Interviewer: What is the starting design, and how does it sit on its target?

The target, an AraC family transcriptional regulator from Eubacteriales, or possibly one domain of it: MMFKGIGRTFSTENDQQYETIGAFWDELAAKYGRANLQGLGYGWTNRSIEYVIGLIDGEIDGADRTVELPDTGWVTVRGKTADLGKIYEKIYQEGRLSNEIERFTDSGDCEIMYRR

The starting design, an 82-residue minibinder: MTAYEAALRLLDFAERSYAEYRDDPEFRRFIRRARREVERQEEAGVLRPIEVRYRSRDGRLTLVFRLSEDGTAVLDARRRDD

In silico complex, binder last:
Amino acid sequence: MMFKGIGRTFSTENDQQYETIGAFWDELAAKYGRANLQGLGYGWTNRSIEYVIGLIDGEIDGADRTVELPDTGWVTVRGKTADLGKIYEKIYQEGRLSNEIERFTDSGDCEIMYRR
Amino acid sequence: MTAYEAALRLLDFAERSYAEYRDDPEFRRFIRRARREVERQEEAGVLRPIEVRYRSRDGRLTLVFRLSEDGTAVLDARRRDD
């Protein structure tokens, strides 16, 4: 499956990516509606993450990055956005991720798809 | 789909999406070089980083193809204004 969107590199030092990726989401959500977008995380280093806001098999205006993802191997976890940290803590207890795809609703629900 | 298959599909996408540059020999070399590197790694059974770049003569398009050790294939495309 092909994910297309606007991509940025974020520092993970001092866990700052949660704030800075959040600001990136707010910017694009204001234009397109948060529920109409997906977020793709990949390419972790010890100091950074790549993050793309966009669509699977679709495209938003200004898309500058395309990522080809496997069609299989995905695990889906659903929960509340307020619990996102706890969700990821449990996921990371089982090992590293290759990719994650995040979806958020206006009602405070989230869906995390990930593969190792 | 394997990492190699994903990378080759992304290169097919790049060739279609930027077909207006197909008459530039450097664009054709970019596609060919990237494709050959993926195929070489597949034959050897290794997965190592790849990065191949293209910049159009007028500077209006920059493409970067990457394959990561985790098998993620990425195409970055930067366009410049008139």

Designer: Its third strand pairs with a target strand, with backbone hydrogen bonds from binder Ala73, Leu75 and Ala77 to target Glu68, Thr66 and Asp64, respectively. Binder Val74 nestles against target Tyr42, Arg65 and Val67, and binder Asp76 forms a salt bridge with that arginine. The binder's first helix lies alongside, bringing Ala6, Leu10 and Phe13 onto the target. All structures and outcomes here are computed, and none has been checked by experiment.

Interviewer: What does R78N do, on the binder's third strand?

Designer: It is predicted to be tolerated, with no real change. Neither arginine nor asparagine keeps a lasting contact with the target, which probably explains the indifference. The starting design remains the current lead.

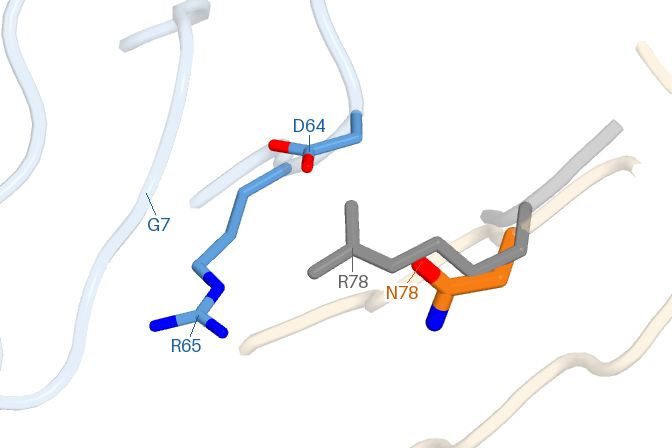
R78N near target Gly7, Asp64 and Arg65, with the old side chain gray, the new one orange and target residues blue. The close-ups each come from a single predicted structure, whose polar contacts are dashed; the discussion ignores those that don't recur across predictions.

Interviewer: And V74I, on the same strand?

Designer: That swap is predicted to be damaging, so valine stays. Isoleucine meets the same target residues, Tyr42, Arg65 and Val67, and small shifts elsewhere offer no clear explanation. Its extra carbon may crowd a site that valine already fills.

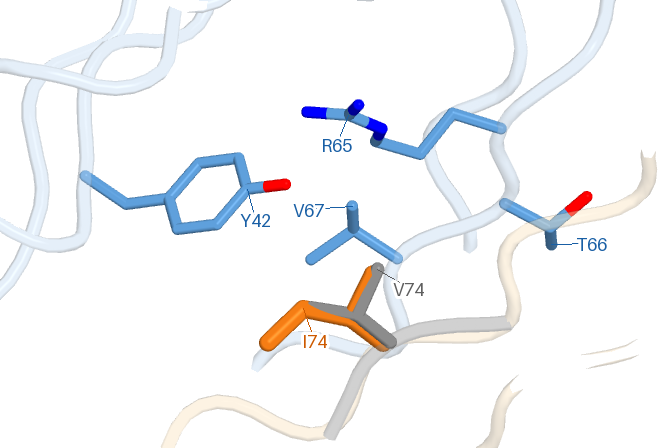
V74I with target Tyr42, Arg65, Thr66 and Val67.

Interviewer: What about A6G, in the first helix?

Designer: The prediction is that it is tolerated, without any gain, so it isn't kept. Alanine rests against target Glu68, which glycine only grazes. Binder Leu10 picks up contact with that glutamate, perhaps compensating.

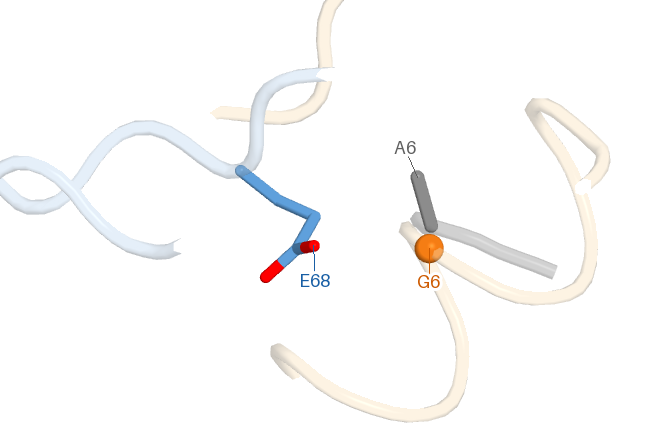
A6G beside target Glu68.

Interviewer: How does L10Q fare, one turn along?

Designer: It is predicted to be severely damaging and is dropped. Leucine lies against target Thr66, whereas the glutamine variant has no reliable modelled placement. My inference is that a polar amide is a poor substitute for a nonpolar side chain where helix meets target.

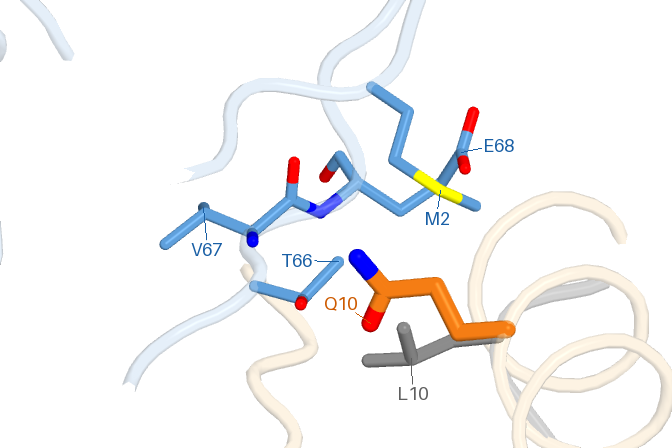
L10Q, laid onto the earlier design's pose, with target Met2, Thr66, Val67 and Glu68.

Interviewer: And F13W, further along the helix?

Designer: This swap is predicted to be advantageous and enters the current lead. Like phenylalanine, tryptophan touches target Met2, Lys4 and Thr66. The partners are unchanged, but the broader ring plausibly covers them better, including the hydrocarbon stretch of the lysine.

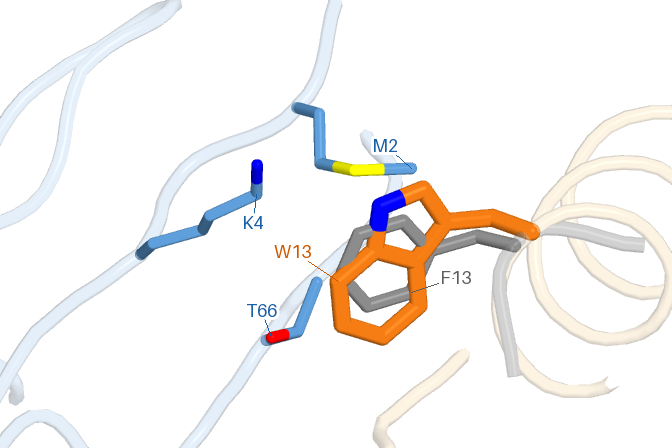
F13W with target Met2, Lys4 and Thr66.

Interviewer: What happens with L75Y, back on the third strand?

Designer: A damaging effect is predicted, and leucine stays. Both residues make the backbone hydrogen bond to target Thr66, so the contacts don't explain it. The bulky ring may be hard to accommodate.

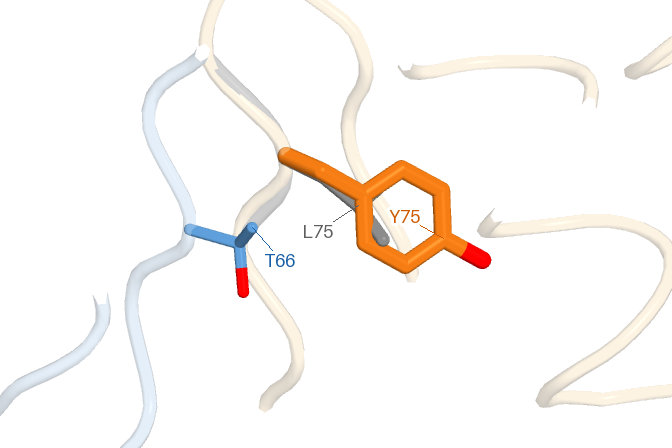
L75Y beside target Thr66.

Interviewer: Suppose the helix takes W13Y.

Designer: It is predicted to be tolerated, about level with tryptophan, which is retained. Tyrosine still lies against target Met2 and Thr66, and trades the snug contact with target Lys4 for a hydrogen bond to it.

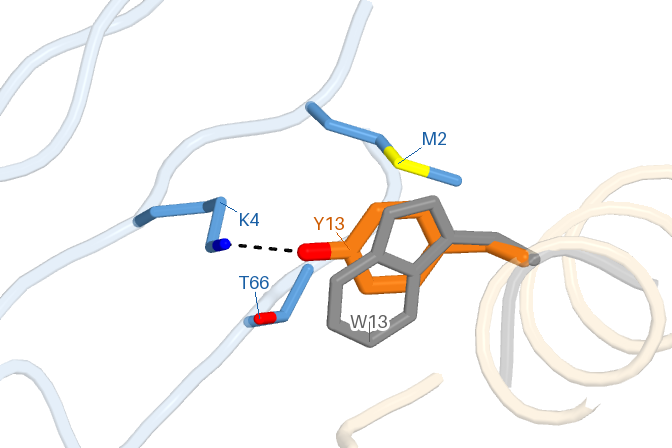
W13Y with target Met2, Lys4 and Thr66.

Interviewer: What does A77R do, on the third strand?

Designer: Arginine is predicted to be advantageous, and this variant becomes the current lead. Alanine offers only its backbone hydrogen bond to target Asp64. Arginine keeps that, leans against the aspartate, hydrogen-bonds to the backbone of target Ala63 and forms a salt bridge with target Glu59. A long, positive side chain seems well matched to this acidic patch.

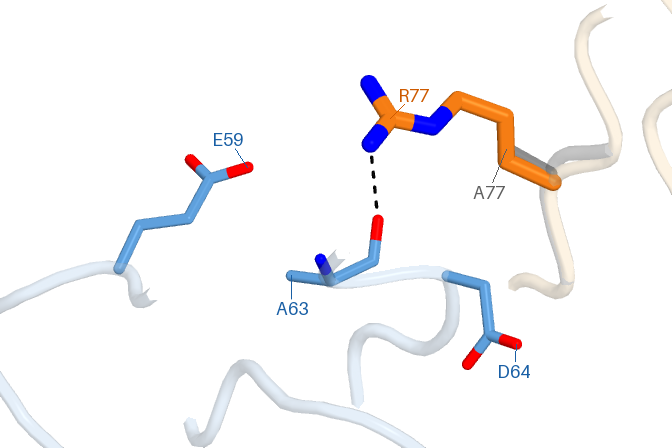
A77R with target Glu59, Ala63 and Asp64.

Interviewer: And R77F at that same position?

Designer: It is predicted to be heavily damaging, so arginine stays. The variant cannot be placed on the target with confidence. Phenylalanine can form neither the salt bridge nor the side-chain hydrogen bond. Since alanine lacks those too and still docks, a rigid, oily ring among acidic residues is probably a liability in itself.

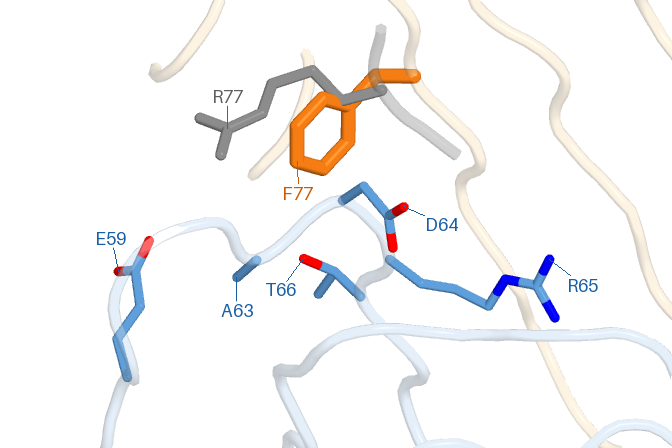
R77F with target Glu59, Ala63, Asp64, Arg65 and Thr66.

Interviewer: What about W13Y now that the binder carries Arg77?

Designer: Again it is predicted to be tolerated, with no advantage, and tryptophan remains. Here tyrosine keeps tryptophan's contacts with target Met2, Lys4 and Thr66 while also hydrogen-bonding to the lysine. An added hydrogen bond evidently need not improve a design.

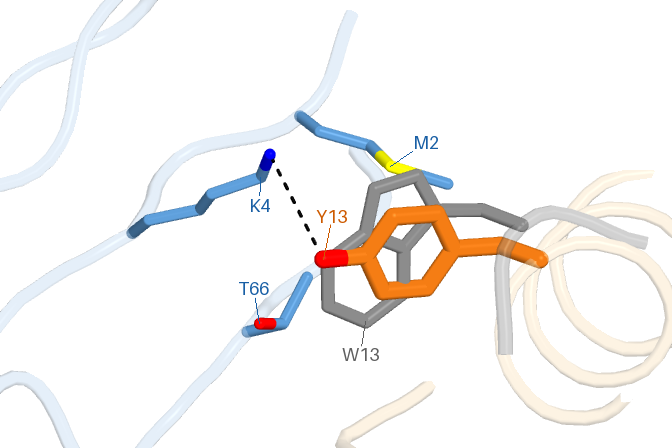
W13Y in the Arg77 design, with target Met2, Lys4 and Thr66.

Interviewer: How about L75S?

Designer: Serine is predicted to be tolerated, leaving things much as they are, and isn't adopted. The backbone hydrogen bond to target Thr66 persists. Taken with the tyrosine variant, this suggests that the position contributes through its backbone and accepts shrinking more readily than added bulk.

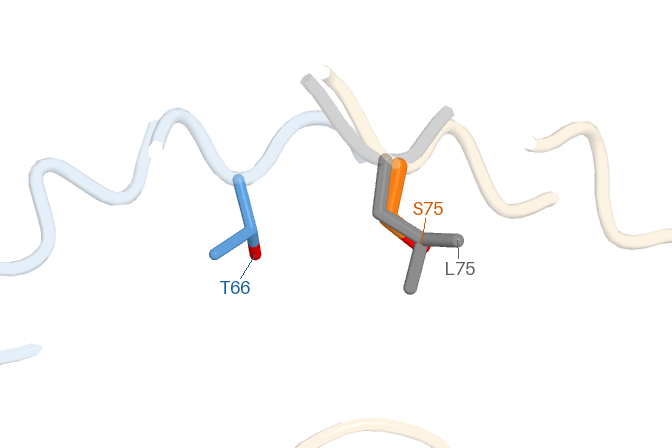
L75S beside target Thr66.

Interviewer: And V74L, next door?

Designer: The prediction is strongly damaging, so valine is kept. Leucine still meets target Tyr42 and Val67 but loses target Arg65. Isoleucine keeps that contact and also suffers, so shape may matter more. Both are larger than valine, and leucine also lacks the branching near the backbone that suits a strand.

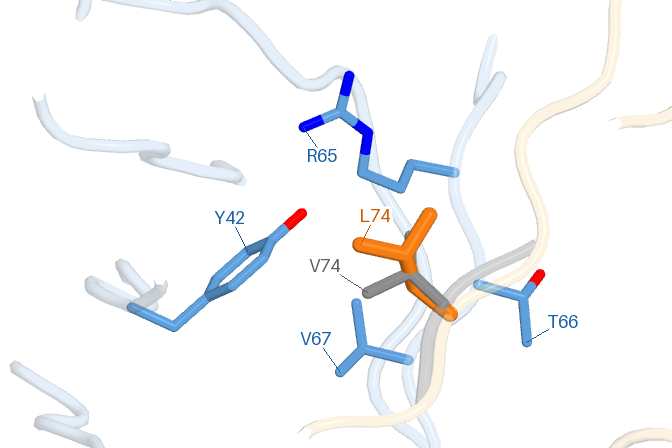
V74L with target Tyr42, Arg65, Thr66 and Val67.

Interviewer: What comes of D76T, on the same strand?

Designer: It is predicted to be advantageous and joins the current lead. Aspartate's salt bridge to target Arg65 disappears, threonine merely brushes target Asp64 and Arg65, and binder Val74 loses touch with the arginine too. The contacts therefore don't account for the gain. Threonine's preference for strands might, as might removing a negative charge near target Asp64.

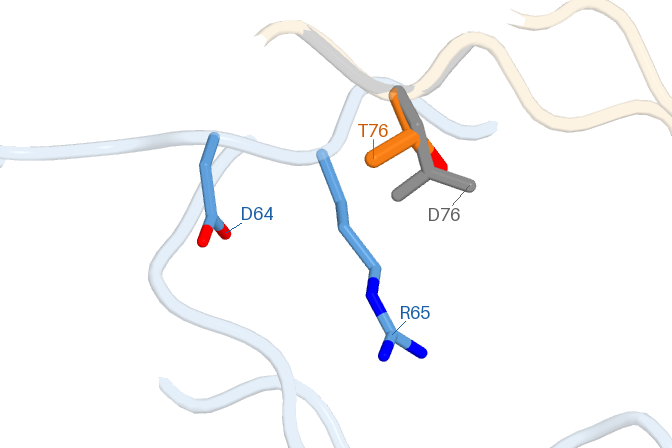
D76T with target Asp64 and Arg65.

Interviewer: What about W13E in the helix?

Designer: Glutamate is predicted to be damaging, and tryptophan stays. It forms a salt bridge with target Lys4 and still touches target Met2, but gives up the close fit against the lysine and target Thr66. Charge pairing apparently cannot replace an aromatic ring's coverage.

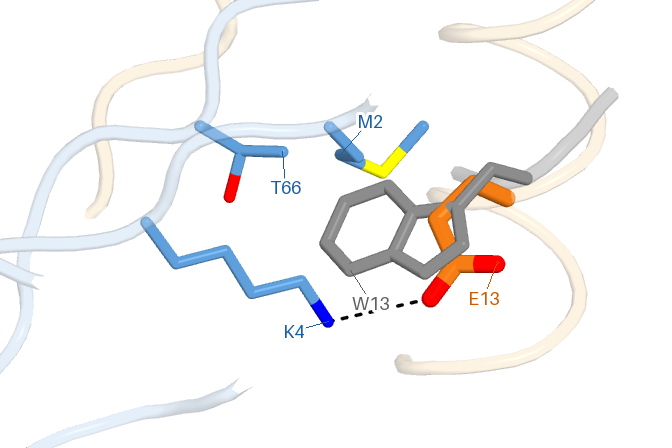
W13E with target Met2, Lys4 and Thr66.

Interviewer: And R48E, in a binder loop?

Designer: This charge reversal is predicted to be tolerated, making no real difference, and isn't carried forward. Neither residue engages the target, so the charge here probably matters little.

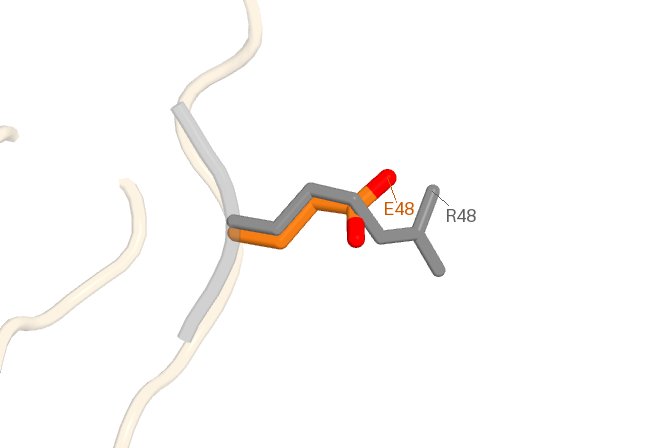
R48E, with no target residue close enough to be drawn.

Interviewer: What does S68Y do, on the binder's second strand?

Designer: An advantageous effect is predicted, making this variant the current lead. Serine has no stable target contact, while tyrosine reaches target Tyr42 and Gly43. Glycine's lack of a side chain likely lets the ring lie close and widen the interface. Binder Thr76 also settles against target Arg65.

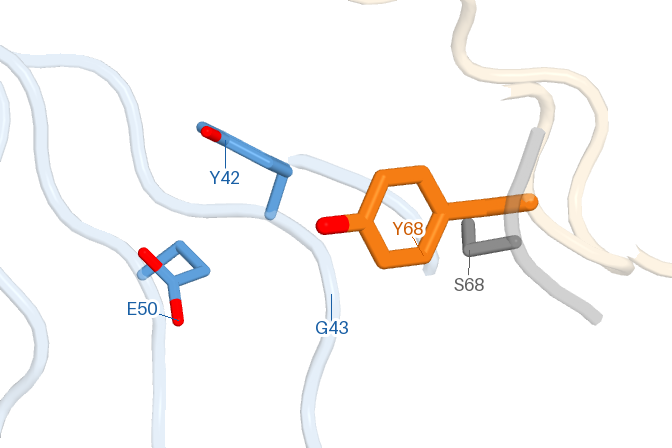
S68Y with target Tyr42, Gly43 and Glu50.

Interviewer: How does V74N turn out?

Designer: It is predicted to be damaging and is set aside. Asparagine stays against target Tyr42 and hydrogen-bonds to it, but loses target Val67. Though close to valine in size, it is polar, which probably suits this largely nonpolar spot poorly.

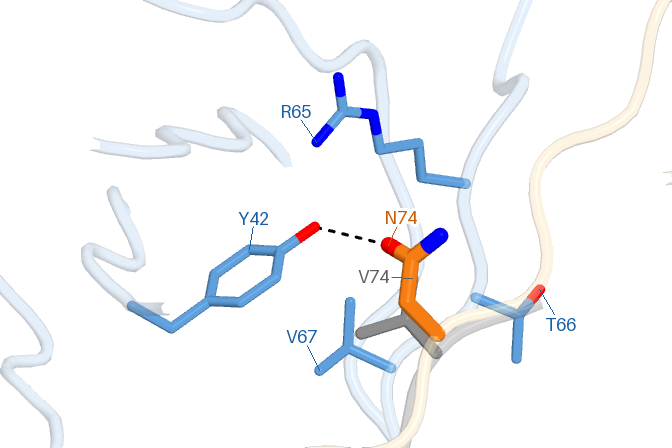
V74N with target Tyr42, Arg65, Thr66 and Val67.

Interviewer: And L10Q on the current lead?

Designer: Once more it is predicted to be severely damaging, so leucine stays. This time the variant docks, with glutamine touching target Thr66 and hydrogen-bonding to its backbone, and binder Arg9 regaining a salt bridge with target Glu68. Those contacts don't explain the loss, but both glutamine variants fit a need for a nonpolar residue here.

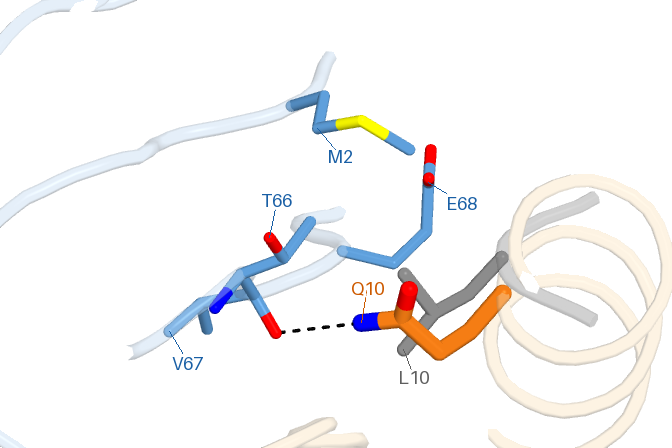
L10Q in the Tyr68 design, with target Met2, Thr66, Val67 and Glu68.

Interviewer: Which design is best overall?

Designer: The one carrying F13W+S68Y+D76T+A77R. It is predicted to be far better than the start, with a confidently modelled interface.

Its sequence: MTAYEAALRLLDWAERSYAEYRDDPEFRRFIRRARREVERQEEAGVLRPIEVRYRSRDGRLTLVFRLYEDGTAVLTRRRRDD

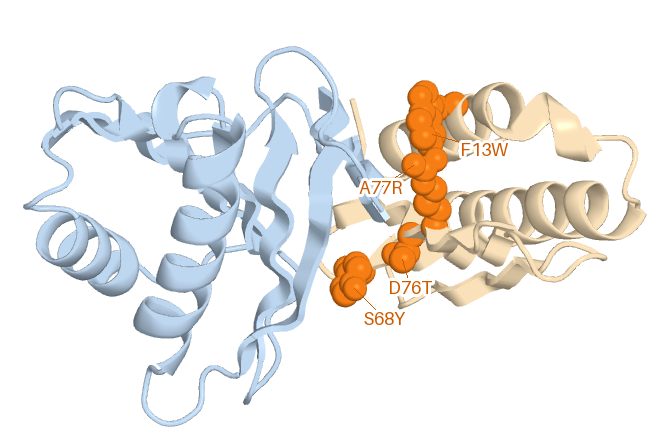
The final complex, with the target pale blue, the binder pale orange and side chains that differ from the start as orange spheres.

Interviewer: So what does this target want from a binder?

Designer: The predictions favor a strand whose backbone pairs with target Asp64, Thr66 and Glu68, flanked by a helix. On that helix they favor leucine at binder position 10, against target Thr66, and tryptophan or tyrosine at 13, over target Met2, Lys4 and Thr66.

On the binder's strands, they favor tyrosine at 68 beside target Tyr42 and Gly43, compact valine at 74 against target Tyr42 and Val67, and threonine over aspartate at 76. Arginine suits 77, near target Ala63 and Asp64, although its salt bridge to target Glu59 is absent from the final model.

They disfavor glutamine at binder position 10, glutamate at 13, larger or polar residues at 74, and aromatic rings at 75 and 77. At 10, 13 and 74, a new hydrogen bond or salt bridge is not predicted to make up for replacing a well-fitted nonpolar side chain.